The target is a SecDF P1 head subdomain-containing protein from Enterobacteriaceae. Its site combines a largely helical surface near the C-terminus with a neighbouring strand and loops.

Target sequence: MFLRAVFSIAMLIPVHAWADKGDFTFQIADSVNAIPSACVASLEYSPKDEFDSENVFLSLNSECAKPLTQLTRQNIGKTAIIFYRGNALSPVVITSALGITFRISSKQIPRVILLQMLNDYGVTLKVNG

Starting minibinder, 63 residues: MSEEQFIKAMTVLLVLQDLVDVDIYYDEEKGRYVFEFIDNEGFTVSEEDKEFIEEILRKILNQ

The predicted pose of the binder on its target:
Amino acid sequence: MFLRAVFSIAMLIPVHAWADKGDFTFQIADSVNAIPSACVASLEYSPKDEFDSENVFLSLNSECAKPLTQLTRQNIGKTAIIFYRGNALSPVVITSALGITFRISSKQIPRVILLQMLNDYGVTLKVNG
Amino acid sequence: MSEEQFIKAMTVLLVLQDLVDVDIYYDEEKGRYVFEFIDNEGFTVSEEDKEFIEEILRKILNQ
């Protein structure tokens, strides 16, 4: 802490604070749709496999998912961008209406952002146990 | 190191593997784990990002 007394006023590490889970935002063209952290039922991480595939699986509460399902159904063929704490993750072309659980390719997510997301949600490797 | 701590630390290392390698070893003189950053060829990690990664690892290891 570079000025001990000052940081009782401000966060010690304001940009990298681990106080709470962050929000997602789903953007299609000019339509911006918030996904508050309270809507996230679970977040899972699949590290790179033998096919060089790396993914995050996001599951939403059903009530939160309904507007997103309708929005994506109406925008098949368009590109969506998902944001985490305002940082763009990976663009995806909408090929079908999104369900409650959907996959986000994490290969192109900046490593620090991916790490922040996983740590915010307490995500670890899925092991058989 | 507990199993939960190990899995969390390995998750961090797997996320970072294409950007930077982090060696984690116990330093007997300091009585704690230390982290050595080894940049991958062609990448340089900022000091801010290194501090962020270290903070995560220290929290995982309760240091």

The binder's first helix lies against target Y45, L114, L115 and L125, the following loop reaches target K48 and R111, and the second helix meets target V112, Q116 and N119. All structures and outcomes here are computed predictions, untested by experiment. Each variant edits the parent sequence, meaning the best binder so far, and is compared with it.

## Variant 1: T11V and V15F

The predicted verdict on T11V with V15F is reduced binding. In the parent sequence, T11 touches target Y45 and hydrogen-bonds to the backbone of target L125, while binder V15 sits against target Y45, L114 and L115. The variant has no reliable pose. Valine lacks threonine's hydroxyl and phenylalanine adds bulk, so either edit could be responsible.

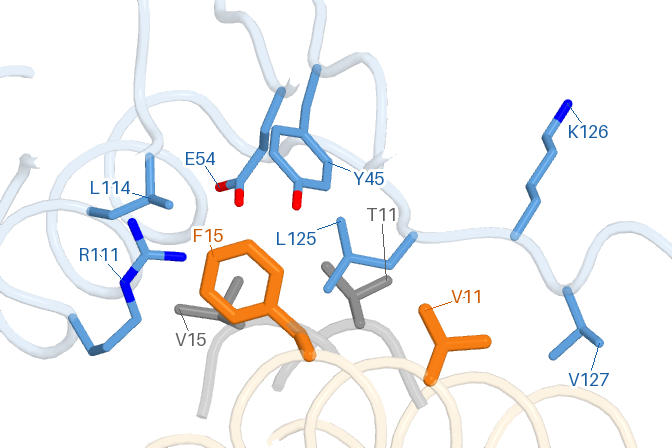
T11V and V15F near target Y45, L114 and L125, with old side chains gray, new ones orange and target residues blue. Dashes in these pictures mark polar contacts in a single prediction; the text follows the consensus of the predictions, so the two can differ.

## Variant 2: F52H and E55K

Binding after F52H and E55K is predicted to be weaker. On the binder's second helix, F52 contacts target H16, W18, V112 and Q116, whereas binder E55 has no lasting partner. The variant cannot be placed confidently. A smaller, more polar ring may pack less well, though the charge reversal could also matter.

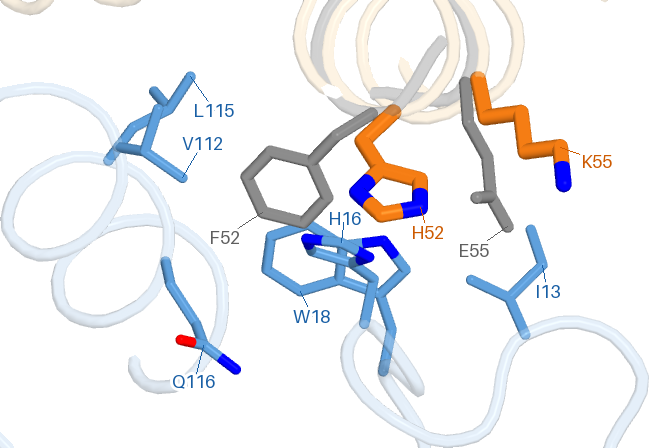
F52H and E55K, overlaid on the parent pose, near target H16, W18, V112 and Q116.

## Variant 3: I7M and V15Q

With I7M and V15Q present, the binder's hold on the target is expected to loosen. Both edits fall in the first helix, where I7 rests on target L125. No dependable pose emerges. Polar glutamine plausibly suits target L114 and L115 poorly, but its effect cannot be separated from that of the flexible methionine.

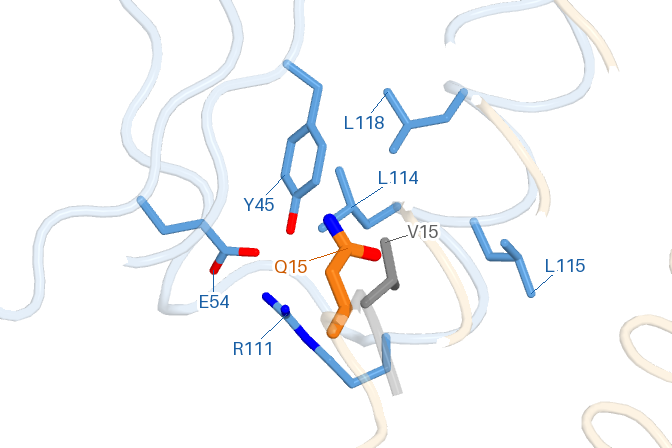
V15Q, overlaid on the parent pose, near target Y45, L114 and L115.

## Variant 4: L19E and E55S

Swap in L19E and E55S and the design ends up a stronger predicted binder. In the binder's loop, L19 simply leans on target R111; glutamate keeps that contact and adds a hydrogen bond to the same residue's backbone. Binder position 55 has no steady contact before or after, making L19E the likelier contributor.

The pose also shifts. Binder L16 and Q17 reach target R111, and binder F52 reaches target L115. Meanwhile, binder K8 leaves target T124, binder L14 leaves target L125, and binder T11 loses its hydrogen bond. Both edits are carried forward.

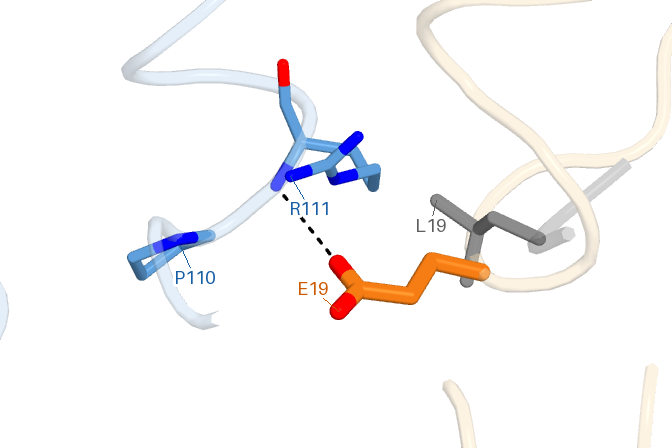
L19E beside target P110 and R111.

## Variant 5: V15L

The computed verdict on V15L is improved binding. Valine at this first-helix position contacts target Y45, L114 and L115, and its backbone hydrogen-bonds to target R111. Leucine keeps target L114 and L115 and trades the other contacts for target L125, while binder Q17 comes off target R111. The longer aliphatic side chain probably fills this leucine-rich surface better. V15L joins the parent sequence.

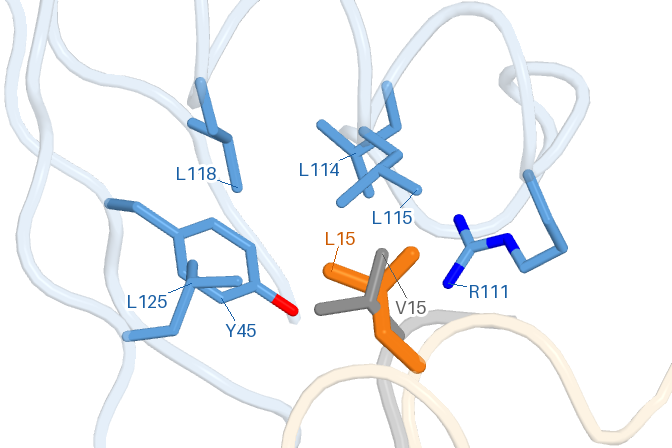
V15L among target Y45, L114, L115 and L125.

## Variant 6: V12W and D18Y

Modelled binding after V12W and D18Y is far weaker. In the parent sequence, V12 on the first helix sits against target L115, and D18 in the loop only grazes target K48. Two large aromatic groups may be hard to accommodate, and an acid near the lysine is lost, but without a trustworthy pose the cause stays open.

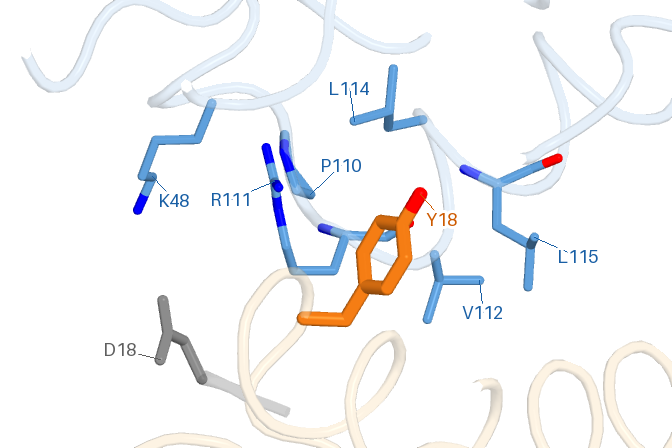
D18Y, overlaid on the parent pose, near target K48, P110 and R111.

## Variant 7: T11F and D39P

Provided T11F and D39P are present, the binder's hold is predicted to tighten greatly. By now binder T11 touches only target L125, whereas phenylalanine spans target Y45, L118, T124 and V127. Binder L15 also gains target L118. Position 39, on the binder's second strand, makes no steady target contact with either residue. Burial of the ring on a mostly hydrophobic patch is therefore the likely explanation. Both edits are kept.

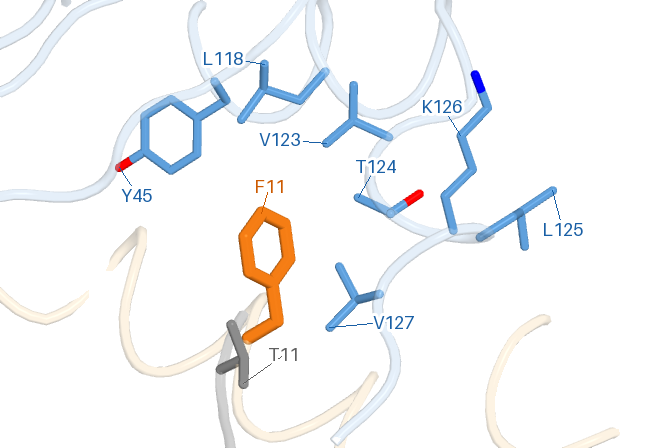
T11F among target Y45, L118, T124 and V127.

## Variant 8: E19G

Swap in E19G and the design is expected to be a far weaker binder. Binder E19 lies against target P110 and R111 and hydrogen-bonds to the latter's backbone, where a target helix begins. Such helix ends typically expose amide groups that suit a carboxylate. Glycine removes the side chain and may make the loop more mobile; the variant has no well-defined pose.

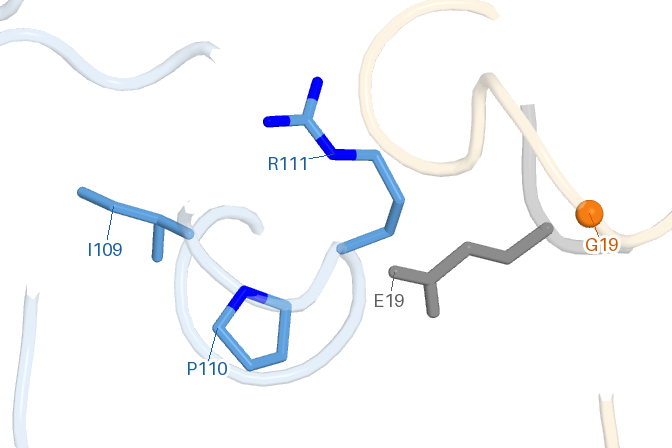
E19G, overlaid on the parent pose, beside target I109, P110 and R111.

## Variant 9: F11T and E19V

The predicted verdict on F11T with E19V is greatly reduced binding. Threonine replaces the ring's broad packing with contact to target L125 alone, and valine touches target R111 without a hydrogen bond. Binder L15 exchanges target L118 for R111, binder K8 leaves target L125, and the salt bridge from binder D18 to target K48 breaks. Both edits probably contribute.

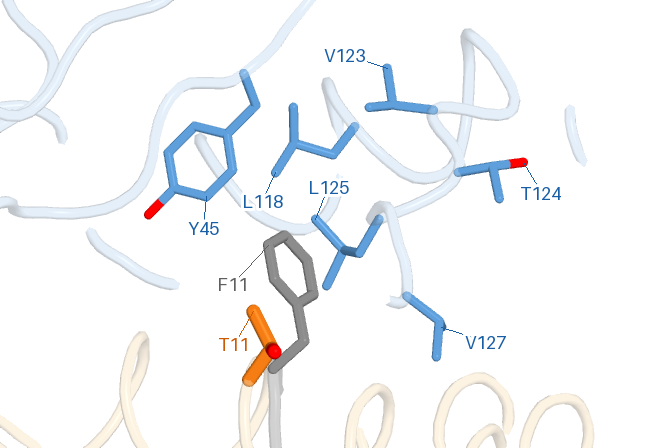
F11T near target Y45, L118, L125 and V127.

## Variant 10: E19L and I53T

Binding after E19L and I53T is computed to be much weaker. Leucine's side chain cannot reproduce glutamate's hydrogen bond to target R111, while I53, on the binder's second helix, only brushes target V112 and L115. That points toward the loop edit, although the variant's placement is uncertain and threonine could also unsettle the helix.

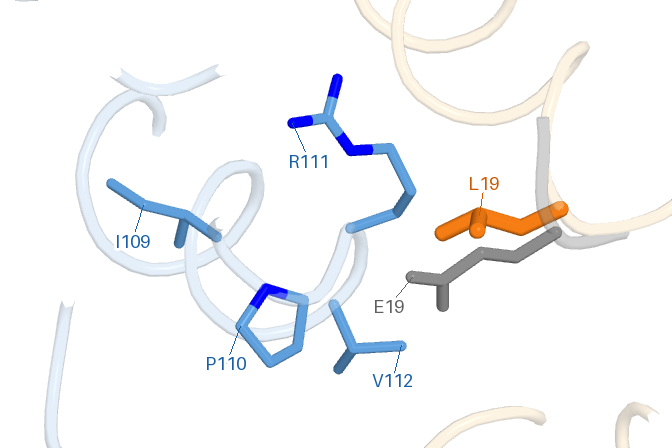
E19L, overlaid on the parent pose, near target P110, R111 and V112.

## Variant 11: E19F

With E19F present, the binder's modelled hold loosens sharply. Phenylalanine rests against target R111 and V112, but the contact with target P110 and the hydrogen bond to the target backbone are gone. This single edit suggests that hydrophobic packing cannot substitute for glutamate's polar interaction.

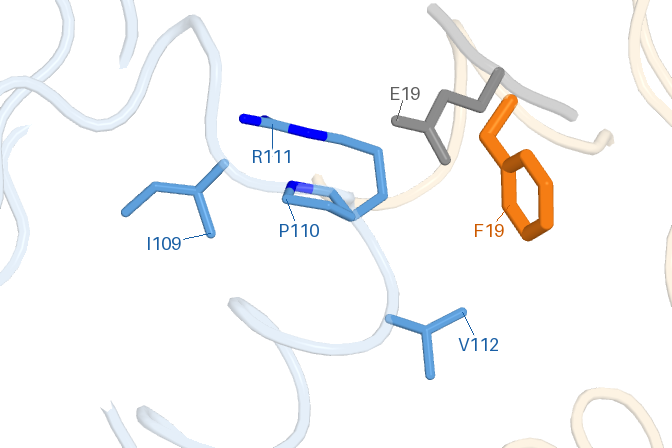
E19F beside target P110, R111 and V112.

## Variant 12: E19R and D49K

Swap in E19R and D49K and the result is a far weaker predicted binder. In the parent sequence, E19 engages target P110 and R111, and D49 on the second helix touches target V112. Turning both acids into bases may cause repulsion near target R111, besides removing the hydrogen-bond acceptor. No reliable pose is available to distinguish these effects.

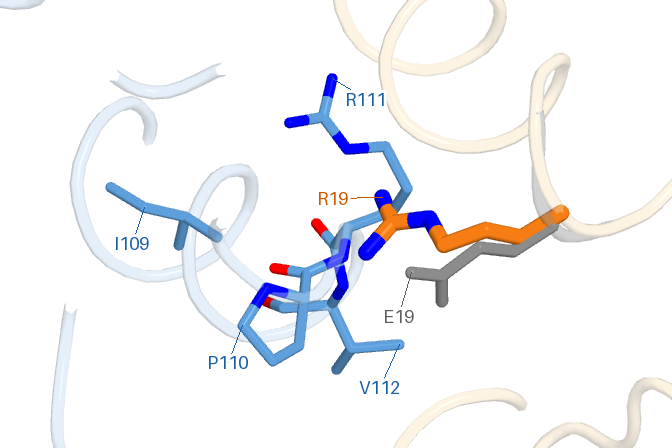
E19R, overlaid on the parent pose, near target P110, R111 and V112.

## Variant 13: L16V and D49E

The modelled verdict on L16V with D49E is sharply reduced binding. Binder L16 touches target R111 and L115, but the shorter valine reaches only the arginine. Either acid at binder position 49 contacts target V112. Further along the first helix, F11 trades target T124 and V127 for L125, which binder K8 no longer touches. Valine's shorter reach and lower helix propensity may disturb this packing, though neither edit is tested alone.

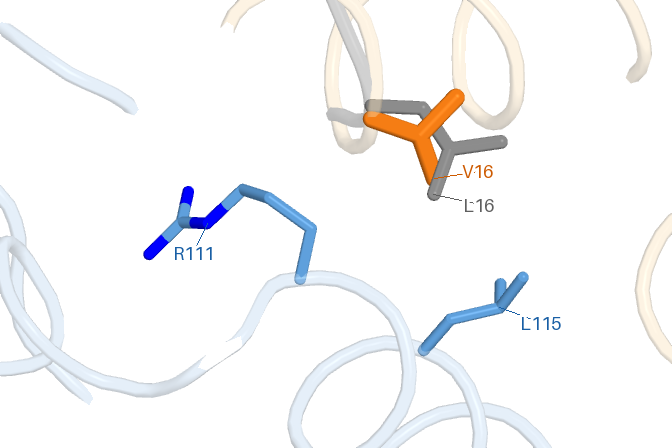
L16V, with the parent binder overlaid on the new pose, beside target R111 and L115.

## Variant 14: L15F

Predicted binding after L15F is far weaker. In the current parent sequence, L15 sits among target Y45, L114, L115 and L118. Phenylalanine loses target L118 and adds target R111 and L125, and the pose shifts. Binder L16 gains target V112 and binder F52 gains target N119, but binder F11 loses target Y45 and L118, and binder K8 loses target L125. The larger ring appears to make room for itself at the expense of binder F11.

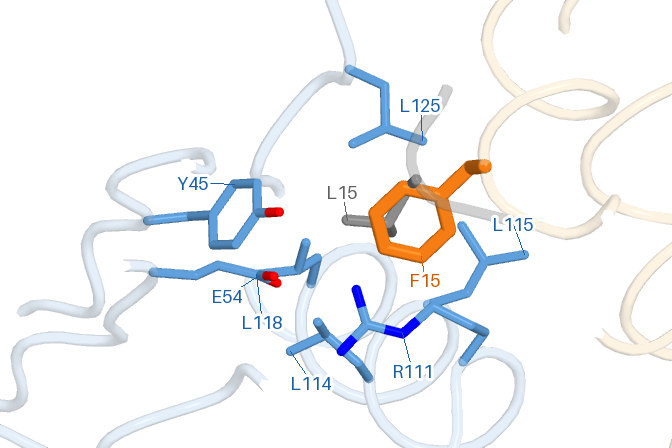
L15F among target Y45, L114, L115, L118 and L125.

## Variant 15: A9E and F11T

Once A9E and F11T are present, the binder's hold is expected to loosen greatly. A9, on the binder's first helix, has no persistent target contact, while binder F11 covers target Y45, L118, T124 and V127. Losing the ring is the simplest explanation, consistent with variant 9, but the pose is unresolved and the added charge may contribute.

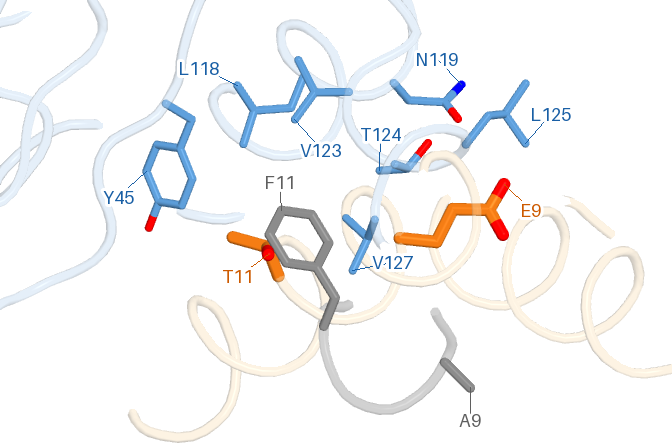
F11T and A9E, overlaid on the parent pose, near target Y45, L118, T124 and V127.

## Variant 16: D18N and F52K

Swap in D18N and F52K and the design is computed to bind far more weakly. Neutral asparagine reduces the loop's salt bridge with target K48 to a glancing contact. Binder F52 covers target V112, L115 and Q116, of which lysine keeps only the glutamine. Binder F11 also trades target V127 for L125, which binder K8 leaves. Lost charge pairing and lost hydrophobic packing may both count.

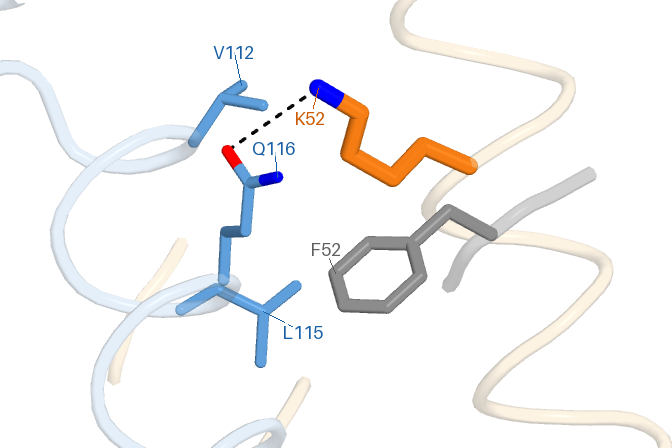
F52K beside target V112, L115 and Q116.

## The best design and what the target favors

Variant 7 is the best overall, carrying T11F, V15L, L19E, D39P and E55S. It is predicted to bind far better than the starting design, and its interface is confidently modelled.

Final sequence: MSEEQFIKAMFVLLLLQDEVDVDIYYDEEKGRYVFEFIPNEGFTVSEEDKEFIESILRKILNQ

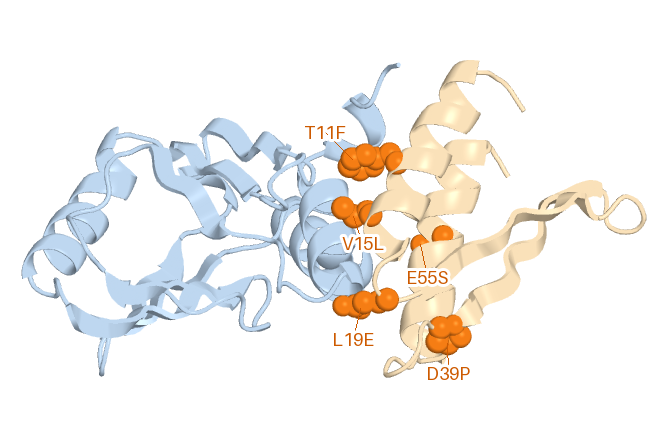
The final complex, with the target pale blue, the binder pale orange and side chains that differ from the start as orange spheres.

The predictions favor a first helix with closely sized hydrophobic side chains. Binder position 11 suits an aromatic ring against target Y45, L118, T124 and V127. At binder position 15, leucine does better than either the smaller valine or the larger phenylalanine. Binder V12 and L16 complete the packing on target L115 and are worth keeping, though the evidence comes from paired edits.

In the binder's loop, the predictions favor glutamate at position 19, hydrogen-bonded to the backbone of target R111, and, less certainly, aspartate at 18, paired with target K48. On the second helix they favor keeping F52 over target V112, L115 and Q116, again on paired evidence. Binder P39 and S55 are carried along with no demonstrated benefit of their own.

The changes to avoid in the binder, by these predictions, are glycine, hydrophobic or basic residues at 19, a small polar residue at 11, aromatic bulk at 15, and probably polar replacements at 52.